A lone tyrosine is the only aromatic residue in this site on non-specific lipid-transfer protein 2 from celeriac (Apium graveolens var. rapaceum). The surface around it is mostly helical, with small or aliphatic side chains and a lysine. The binder is a 126-residue nanobody. Every structure and every shift in binding described here comes from computation, and none has been checked by experiment.

Target sequence: ATCSAVQLSPCLAAITKNTPPSAACCNKLKEQKPCLCGYLKDPNLKNYVNSPGARKTASSCGVALKC

Starting nanobody: QVQLQESGGGLVAAGGSLRLSCAASGNSFIIISDGWYRQAPGKERELVASIDQGGNTNYADSVKGRFTISRDNAKNTVYLAMASLKPEDTAVYYCAAEVILYSHGGHKFDPPKDYWGQGTQVTVSS

Here is the predicted structure of the unmutated complex.
Amino acid sequence: ATCSAVQLSPCLAAITKNTPPSAACCNKLKEQKPCLCGYLKDPNLKNYVNSPGARKTASSCGVALKC
Amino acid sequence: QVQLQESGGGLVAAGGSLRLSCAASGNSFIIISDGWYRQAPGKERELVASIDQGGNTNYADSVKGRFTISRDNAKNTVYLAMASLKPEDTAVYYCAAEVILYSHGGHKFDPPKDYWGQGTQVTVSS
Repeated sequence: ATCSAVQLSPCLAAITKNTPPSAACCNKLKEQKPCLCGYLKDPNLKNYVNSPGARKTASSCGVALKC
Repeated sequence: QVQLQESGGGLVAAGGSLRLSCAASGNSFIIISDGWYRQAPGKERELVASIDQGGNTNYADSVKGRFTISRDNAKNTVYLAMASLKPEDTAVYYCAAEVILYSHGGHKFDPPKDYWGQGTQVTVSS
């Protein structure tokens, strides 16, 4: 599986607008789970993956957003 | 950047149908919501229909049951199917999208920004 933050695009509405995540978003978070620590460490992704909206989205999908 | 281009407008008799299209073009962008707006002469622009990434739709009360918004993700195109058209539907119809640009191979996302098309005229004759 390729790690690319673009893979999380189905989550961007939930992350940025504080809306409930779709099933597509949750499935992508689960598929990208091995990549999330790398995203959290990337300073270019700060506004999206290290944000209150991202933490809410991951929690709603049952995915730990942590290193 | 991102450009939105409407098509499908025109003159139609009352009771008729039209299908508007709005194609988004550009590089390295993600659309997180789409909407159709309309503005009749002398009136404020009003929301007609919207659709989000999850497929959830909203409609103005005046068009419920007659208009349908849909989206083709592969083509980055949003549609407005208009049926049972009335003279009061006459307006310039604009598409709008909330867009996130990305860069660095998909590892940097810009803040969301609104983009608008130039509009397409719909005229419903009585």

Numbering runs sequentially along each chain and follows no antibody scheme. In the starting model, binder Ile30 and Ile32 of CDR1 and Ile100 and Phe109 of CDR3 gather around target Leu12, and the CDR3 pair also reaches that tyrosine, Tyr48. Binder Glu98 forms a salt bridge with target Lys17. All swaps are in the nanobody, and each candidate is built from and compared with the working design, the best one so far.

## Candidate 1: positions 33, 108 and 111

Ser33Asp, Lys108Tyr and Pro111Phe together leave predicted binding about level. In CDR1, Asp33 turns a glancing contact with target Lys17 into a salt bridge. In CDR3, Tyr108 rests on target Asn44 as the lysine did, Phe111 meets target Asn47, and His107 gains a hydrogen bond to target Asp42. The added contacts bring no net benefit, so the starting nanobody remains the working design.

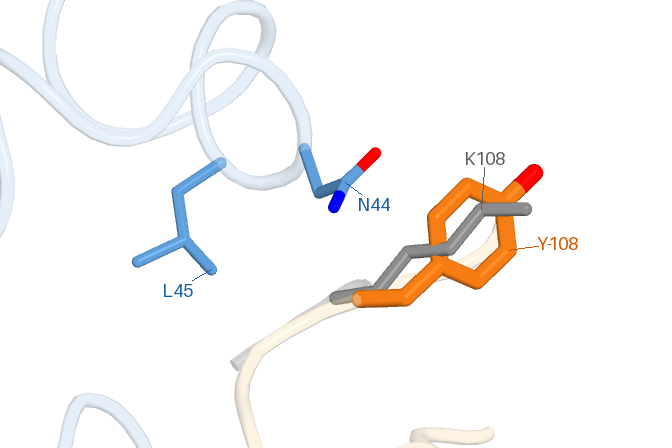
Lys108Tyr beside target Asn44 and Leu45, with the old side chain in gray, the new one in orange and the target's residues in blue. Throughout, dashed lines are the polar contacts of just the one model drawn; a bond that most other predictions lack is treated as absent in the text.

## Candidate 2: positions 30, 33 and 100

Combining Ile30Val, Ser33Arg and Ile100Pro is predicted to impair binding severely. The complex cannot be modelled reliably, so only the old contacts offer clues. Both isoleucines lay against target Leu12, and their replacements have less reach, while Arg33 would bring positive charge toward target Lys17. Any of the three could be responsible.

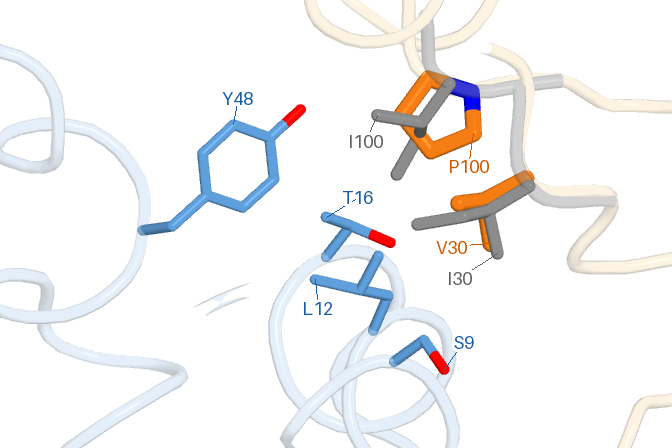
Ile30Val and Ile100Pro overlaid on the earlier pose, with target Ser9, Leu12, Thr16 and Tyr48.

## Candidate 3: position 32

Ile32Thr alone is predicted to impair binding sharply, and leaves no trustworthy model of the complex. This CDR1 isoleucine covered target Leu12 and Ala13. Threonine keeps the branched shape but is shorter and carries a hydroxyl, which probably makes it a poor partner for these nonpolar side chains.

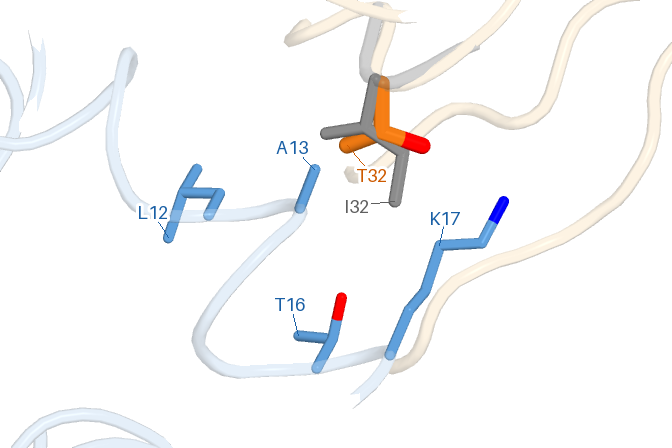
Ile32Thr overlaid on the earlier pose, near target Leu12, Ala13, Thr16 and Lys17.

## Candidate 4: positions 98 and 105

With Glu98Lys and Gly105Ala, both in CDR3, binding is predicted to be greatly impaired. The nanobody's placement becomes uncertain. Reversing the charge at 98 would replace the salt bridge to target Lys17 with repulsion, the likelier cause. Gly105 only brushed target Ser4, though an effect of alanine on the loop's shape cannot be excluded.

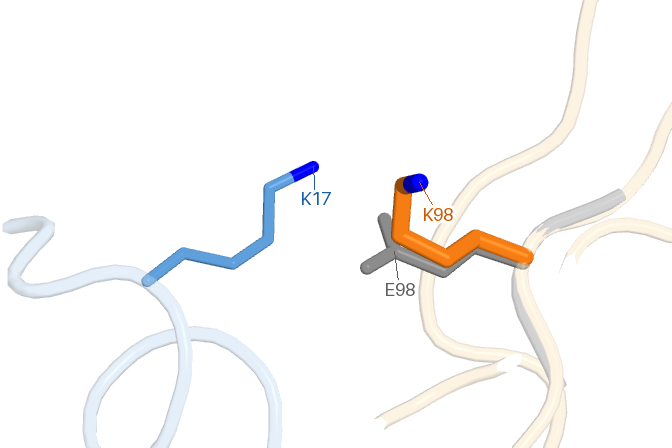
Glu98Lys overlaid on the earlier pose, with target Lys17.

## Candidate 5: positions 32, 98 and 110

The set Ile32Leu, Glu98Gln and Asp110Trp is predicted to impair binding heavily, with no dependable binding mode. Leucine moves the side-chain branch that met target Leu12 and Ala13, and glutamine removes the charge facing target Lys17. Tryptophan adds bulk where the CDR3 backbone hydrogen-bonded to target Tyr48. Their separate effects cannot be untangled.

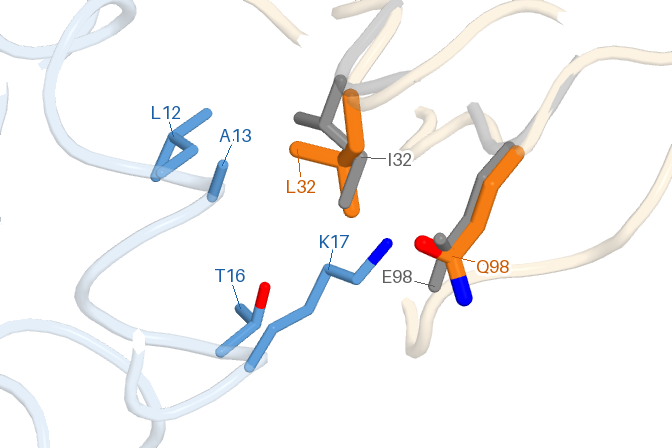
Ile32Leu and Glu98Gln overlaid on the earlier pose, beside target Leu12, Ala13, Thr16 and Lys17.

## Candidate 6: positions 100 and 108

Pairing Ile100Leu with Lys108Tyr is predicted to impair binding badly, and the new contacts cannot be established. Tyr108 was accommodated in the first candidate, albeit with other partners, so suspicion falls on Leu100. The fit against target Leu12 and Tyr48 may depend on isoleucine's shape as well as its hydrophobicity.

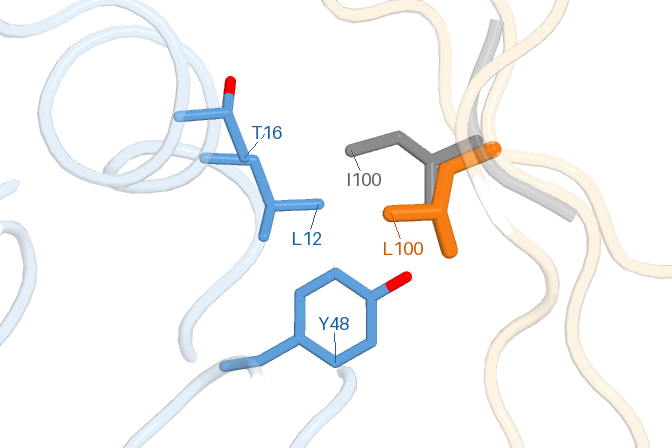
Ile100Leu with target Leu12, Thr16 and Tyr48.

## Candidate 7: positions 53 and 108

A large impairment of binding is predicted for Gln53Ile with Lys108Ser. No reliable complex emerges. In CDR2, Gln53 hydrogen-bonded to the backbone of target Ser9 and Ala13 and lay against Pro10, and an isoleucine side chain cannot make such bonds. Serine at 108 may also be too short to keep the contact with target Asn44.

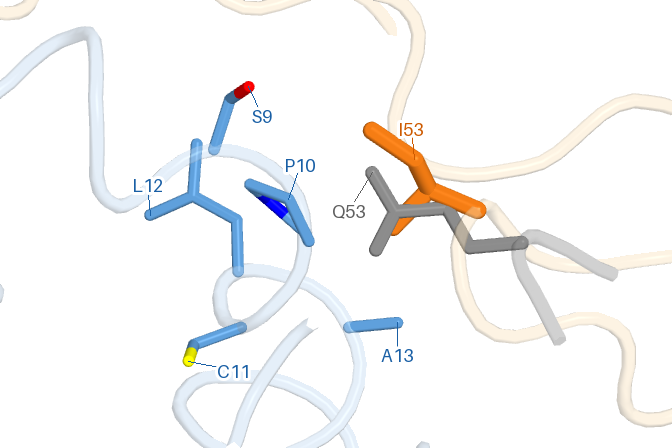
Gln53Ile beside the target stretch from Ser9 to Ala13.

## Candidate 8: positions 30, 32 and 111

Ile30Phe, Ile32Ser and Pro111Thr are predicted to impair binding strongly, leaving the docking unresolved. Ser32 repeats the small, polar change that was costly with threonine, and may be explanation enough. That obscures any effect of a ring at 30, next to target Ser9 and Leu12, or of losing a proline that only skimmed target Tyr48.

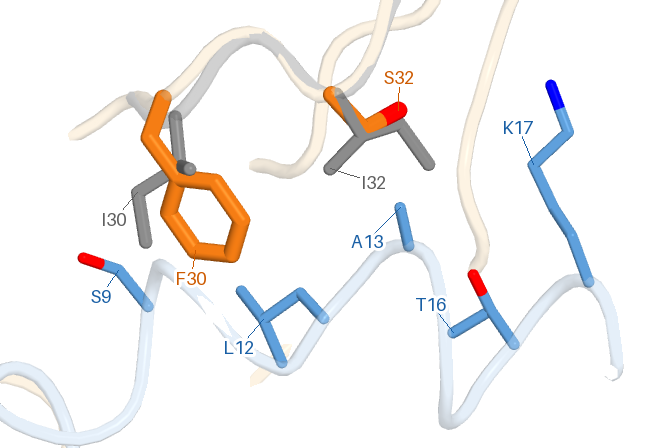
Ile30Phe and Ile32Ser overlaid on the earlier pose, with target Ser9, Leu12, Ala13, Thr16 and Lys17.

## Candidate 9: positions 102, 111 and 112

Three CDR3 swaps, Tyr102Lys, Pro111Lys and Pro112Ile, are predicted to impair binding markedly. The model offers no credible arrangement of the two proteins. Tyr102 covered target Val6, a job poorly suited to a charged lysine. The prolines made little contact with the target, but removing both may loosen the loop.

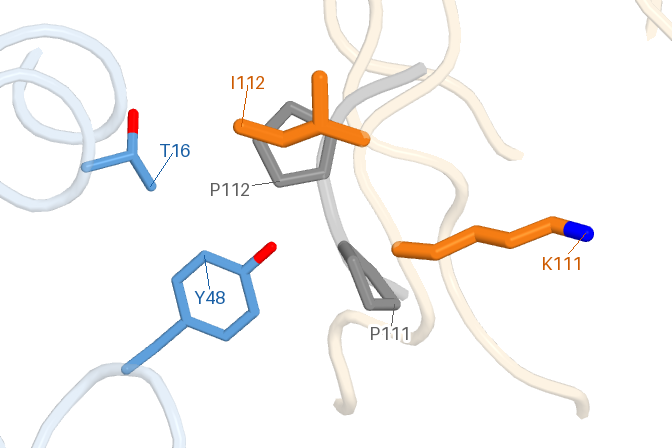
Pro112Ile and Pro111Lys overlaid on the earlier pose, near target Thr16 and Tyr48.

## Candidate 10: position 106

On its own, Gly106Tyr is predicted to impair binding severely, and the binding mode becomes indeterminate. This CDR3 glycine passed close to target Ser4, Ala5 and Val6 with only faint contact. There may be no room for a ring here, or the loop may need backbone angles that glycine adopts most easily.

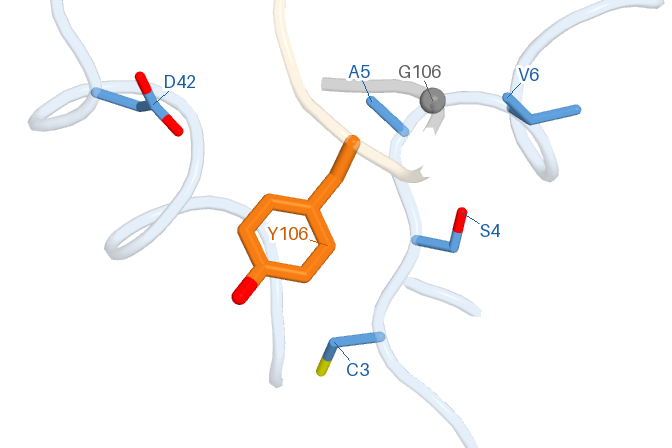
Gly106Tyr overlaid on the earlier pose, with target Cys3, Ser4, Ala5, Val6 and Asp42.

## Candidate 11: positions 33, 108 and 110

For Ser33Leu, Lys108Asn and Asp110Leu, the prediction is greatly impaired binding, without a dependable structure. Leu33 offers no polar partner to target Lys17, and Asn108 has less length to lay along target Asn44. Leu110 could in principle keep the backbone bond to target Tyr48. The old contacts do not single out a cause.

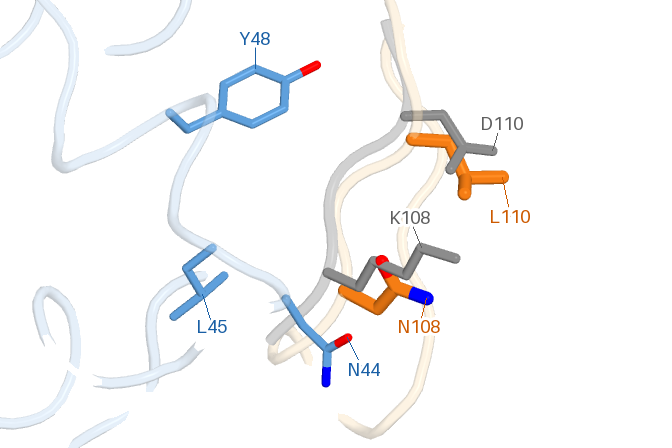
Lys108Asn and Asp110Leu near target Asn44, Leu45 and Tyr48.

## Candidate 12: position 98

The single swap Glu98Met is predicted to impair binding drastically, and the complex is again unresolved. Methionine is of similar length to glutamate but cannot form a salt bridge with target Lys17. Together with the lysine and glutamine candidates, this suggests that the negative charge is what matters at 98.

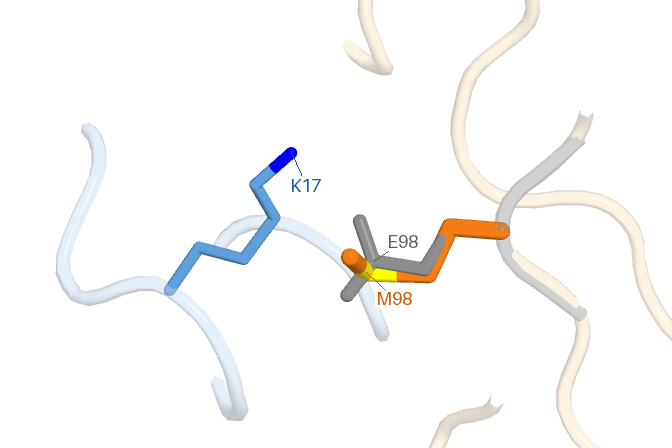
Glu98Met overlaid on the earlier pose, with target Lys17.

## Candidate 13: position 100

Ile100Val is predicted to impair binding, though less than the preceding swaps. Valine still touches target Leu12 but no longer reaches Tyr48. It keeps isoleucine's branching while lacking one carbon, and in this setting that carbon appears to help span the two target residues. The working design is still the starting nanobody.

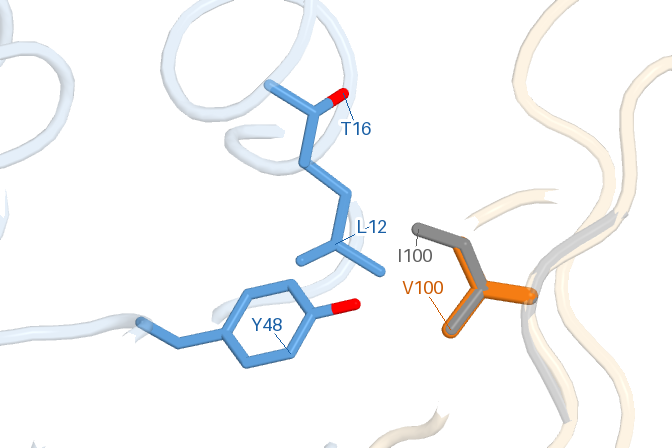
Ile100Val with target Leu12, Thr16 and Tyr48.

## Candidate 14: positions 33, 109 and 112

Ser33Glu, Phe109Leu and Pro112Ile together are predicted to improve binding. Glu33 lies along target Lys17 and adds a salt bridge to it. Leu109 keeps the phenylalanine's contacts with target Ala5, Leu12 and Tyr48, giving up Val6 and gaining Leu45. Ile112 settles against target Thr16, which proline only grazed, and Gly106 gains a backbone hydrogen bond with target Ala5.

Charge pairing and a closer CDR3 fit may both contribute, but no swap can take sole credit. All three enter the working design.

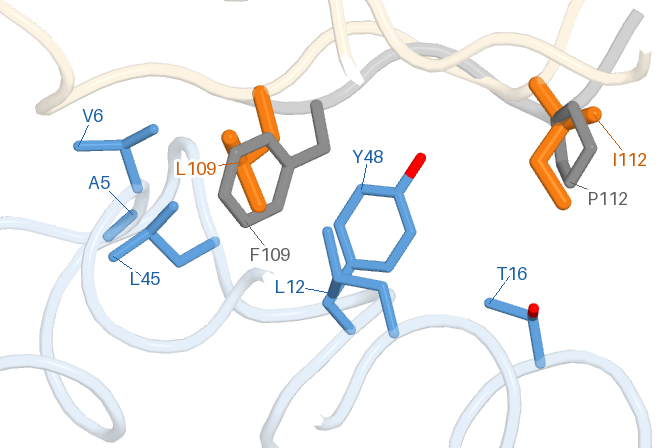
Phe109Leu and Pro112Ile among target Ala5, Val6, Leu12, Thr16, Leu45 and Tyr48.

## Candidate 15: position 52

Asp52Val, in CDR2, is predicted to improve binding and joins the working design. The contacts do not explain the gain, since both residues sit at the very edge of contact with target Ala13 and Thr19. One possibility is that an uncharged side chain is easier to shield from water there.

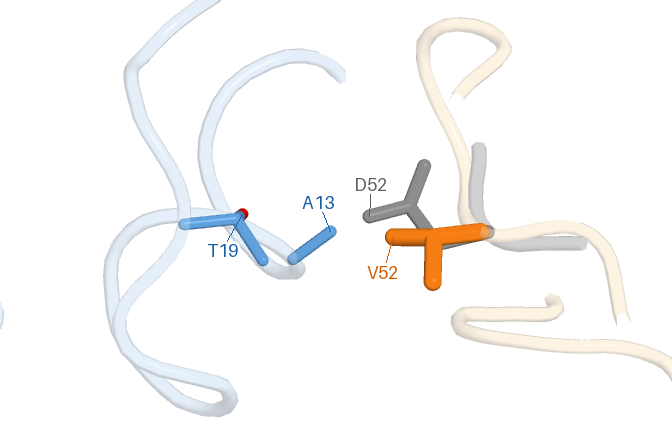
Asp52Val near target Ala13 and Thr19.

## Candidate 16: position 100

Made on the updated working design, Ile100Val leaves predicted binding essentially unchanged. Valine now reaches both target Leu12 and Tyr48, although binder Leu109 loses its contact with Leu12. The earlier cost of this swap thus seems to depend on the surrounding residues. With nothing gained, Ile100 stays.

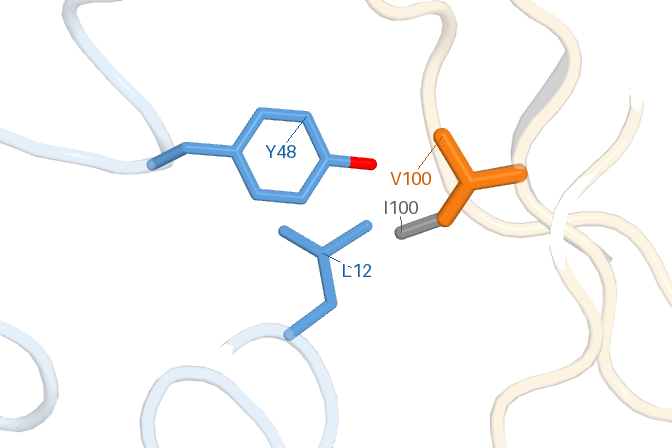
Ile100Val with target Leu12 and Tyr48.

## Candidate 17: positions 32 and 53

Ile32Leu with Gln53Leu is predicted to impair binding substantially. Ile32 touched target Leu12, Ala13 and Lys17, whereas leucine keeps only Leu12. Leu53 loses the glutamine's hydrogen bonds to the backbone of target Ser9 and Ala13, along with its contact with Pro10. Both swaps weaken the modelled hold on the same helix, and either could dominate.

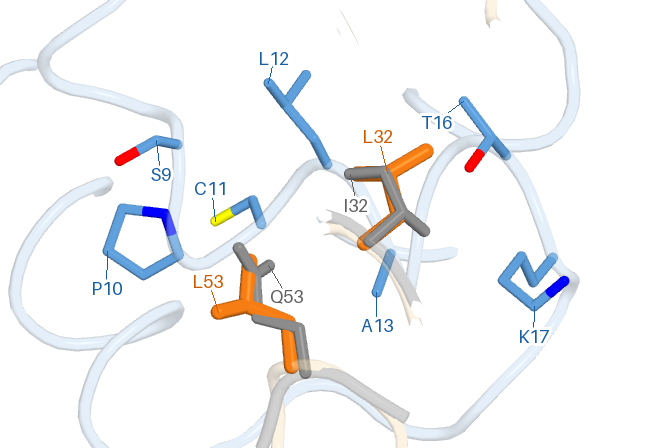
Gln53Leu and Ile32Leu beside target Ser9 through Ala13, Thr16 and Lys17.

## Candidate 18: positions 100, 106 and 110

Binding is predicted to be severely impaired by Ile100Met, Gly106Tyr and Asp110Thr, which yield no convincing complex. Gly106 in the working design makes backbone hydrogen bonds with target Ala5 and Val6, a close approach that tyrosine would probably disrupt. Since that swap was already damaging alone, little can be concluded about Met100 or Thr110.

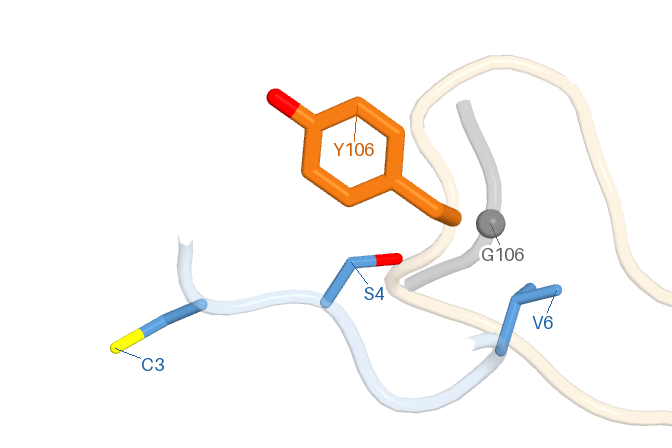
Gly106Tyr with target Cys3, Ser4 and Val6.

## Candidate 19: positions 108 and 110

Lys108Arg and Asp110His are predicted to improve binding, and both pass into the working design. Arg108 lies against target Asn44 as lysine did, and His110 preserves the backbone hydrogen bond to target Tyr48. These unchanged contacts leave the gain unexplained. Arginine's broader tip or the removal of a negative charge might help, but neither is tested alone.

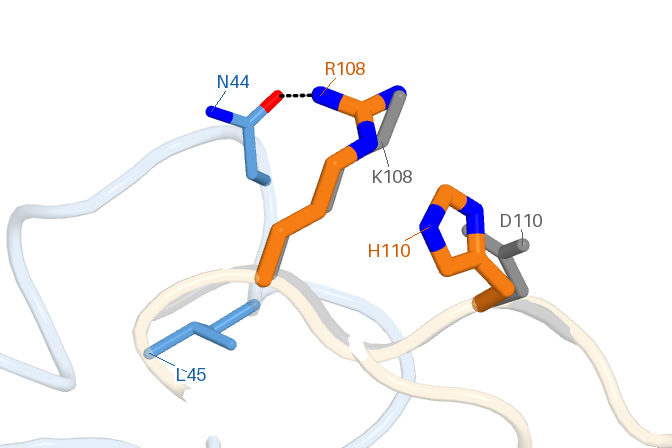
Lys108Arg and Asp110His near target Asn44 and Leu45.

## The resulting design

Candidate 19 is the best overall. It carries Ser33Glu, Asp52Val, Lys108Arg, Phe109Leu, Asp110His and Pro112Ile, is predicted to bind far better than the starting nanobody, and has a confidently modelled interface.

Final sequence: QVQLQESGGGLVAAGGSLRLSCAASGNSFIIIEDGWYRQAPGKERELVASIVQGGNTNYADSVKGRFTISRDNAKNTVYLAMASLKPEDTAVYYCAAEVILYSHGGHRLHPIKDYWGQGTQVTVSS

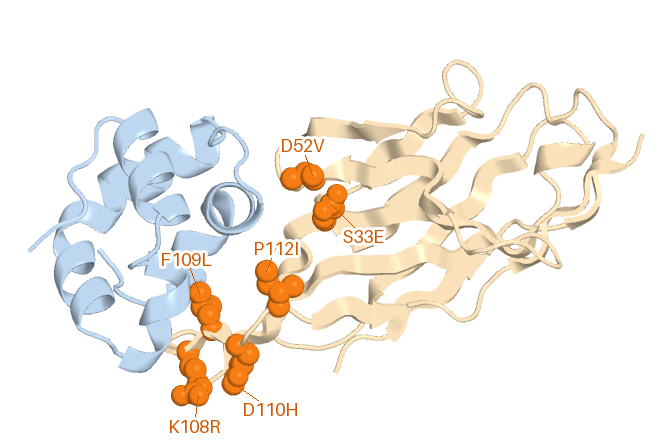
The whole final complex, with the target in pale blue, the binder in pale orange and the side chains that differ from the start as orange spheres.

## What the target asks of a binder

The predictions favor aliphatic cover over target Leu12, supplied by binder Ile30, Ile32, Ile100 and Leu109, with the last two also meeting target Tyr48. Shape appears to matter: isoleucine is preferred at 32, and valine is tolerated at 100 only in the later background. At the margins, binder Tyr102 covers target Val6 and Ile112 meets target Thr16.

Target Lys17 calls for negative charge, from binder Glu98 and, with less direct evidence, Glu33. Glycine at 106 lets CDR3 bond to the backbone of target Ala5 and Val6. A long side chain at 108 suits target Asn44, position 110 holds target Tyr48 through its backbone, and valine is favored over aspartate at 52. Binder Gln53 is prudent to keep, although its replacements are never tested alone and it is not among the final model's main contacts.

The clearest things to avoid, by these predictions, are a small polar residue at 32, loss of the acid at 98 and a bulky side chain at 106.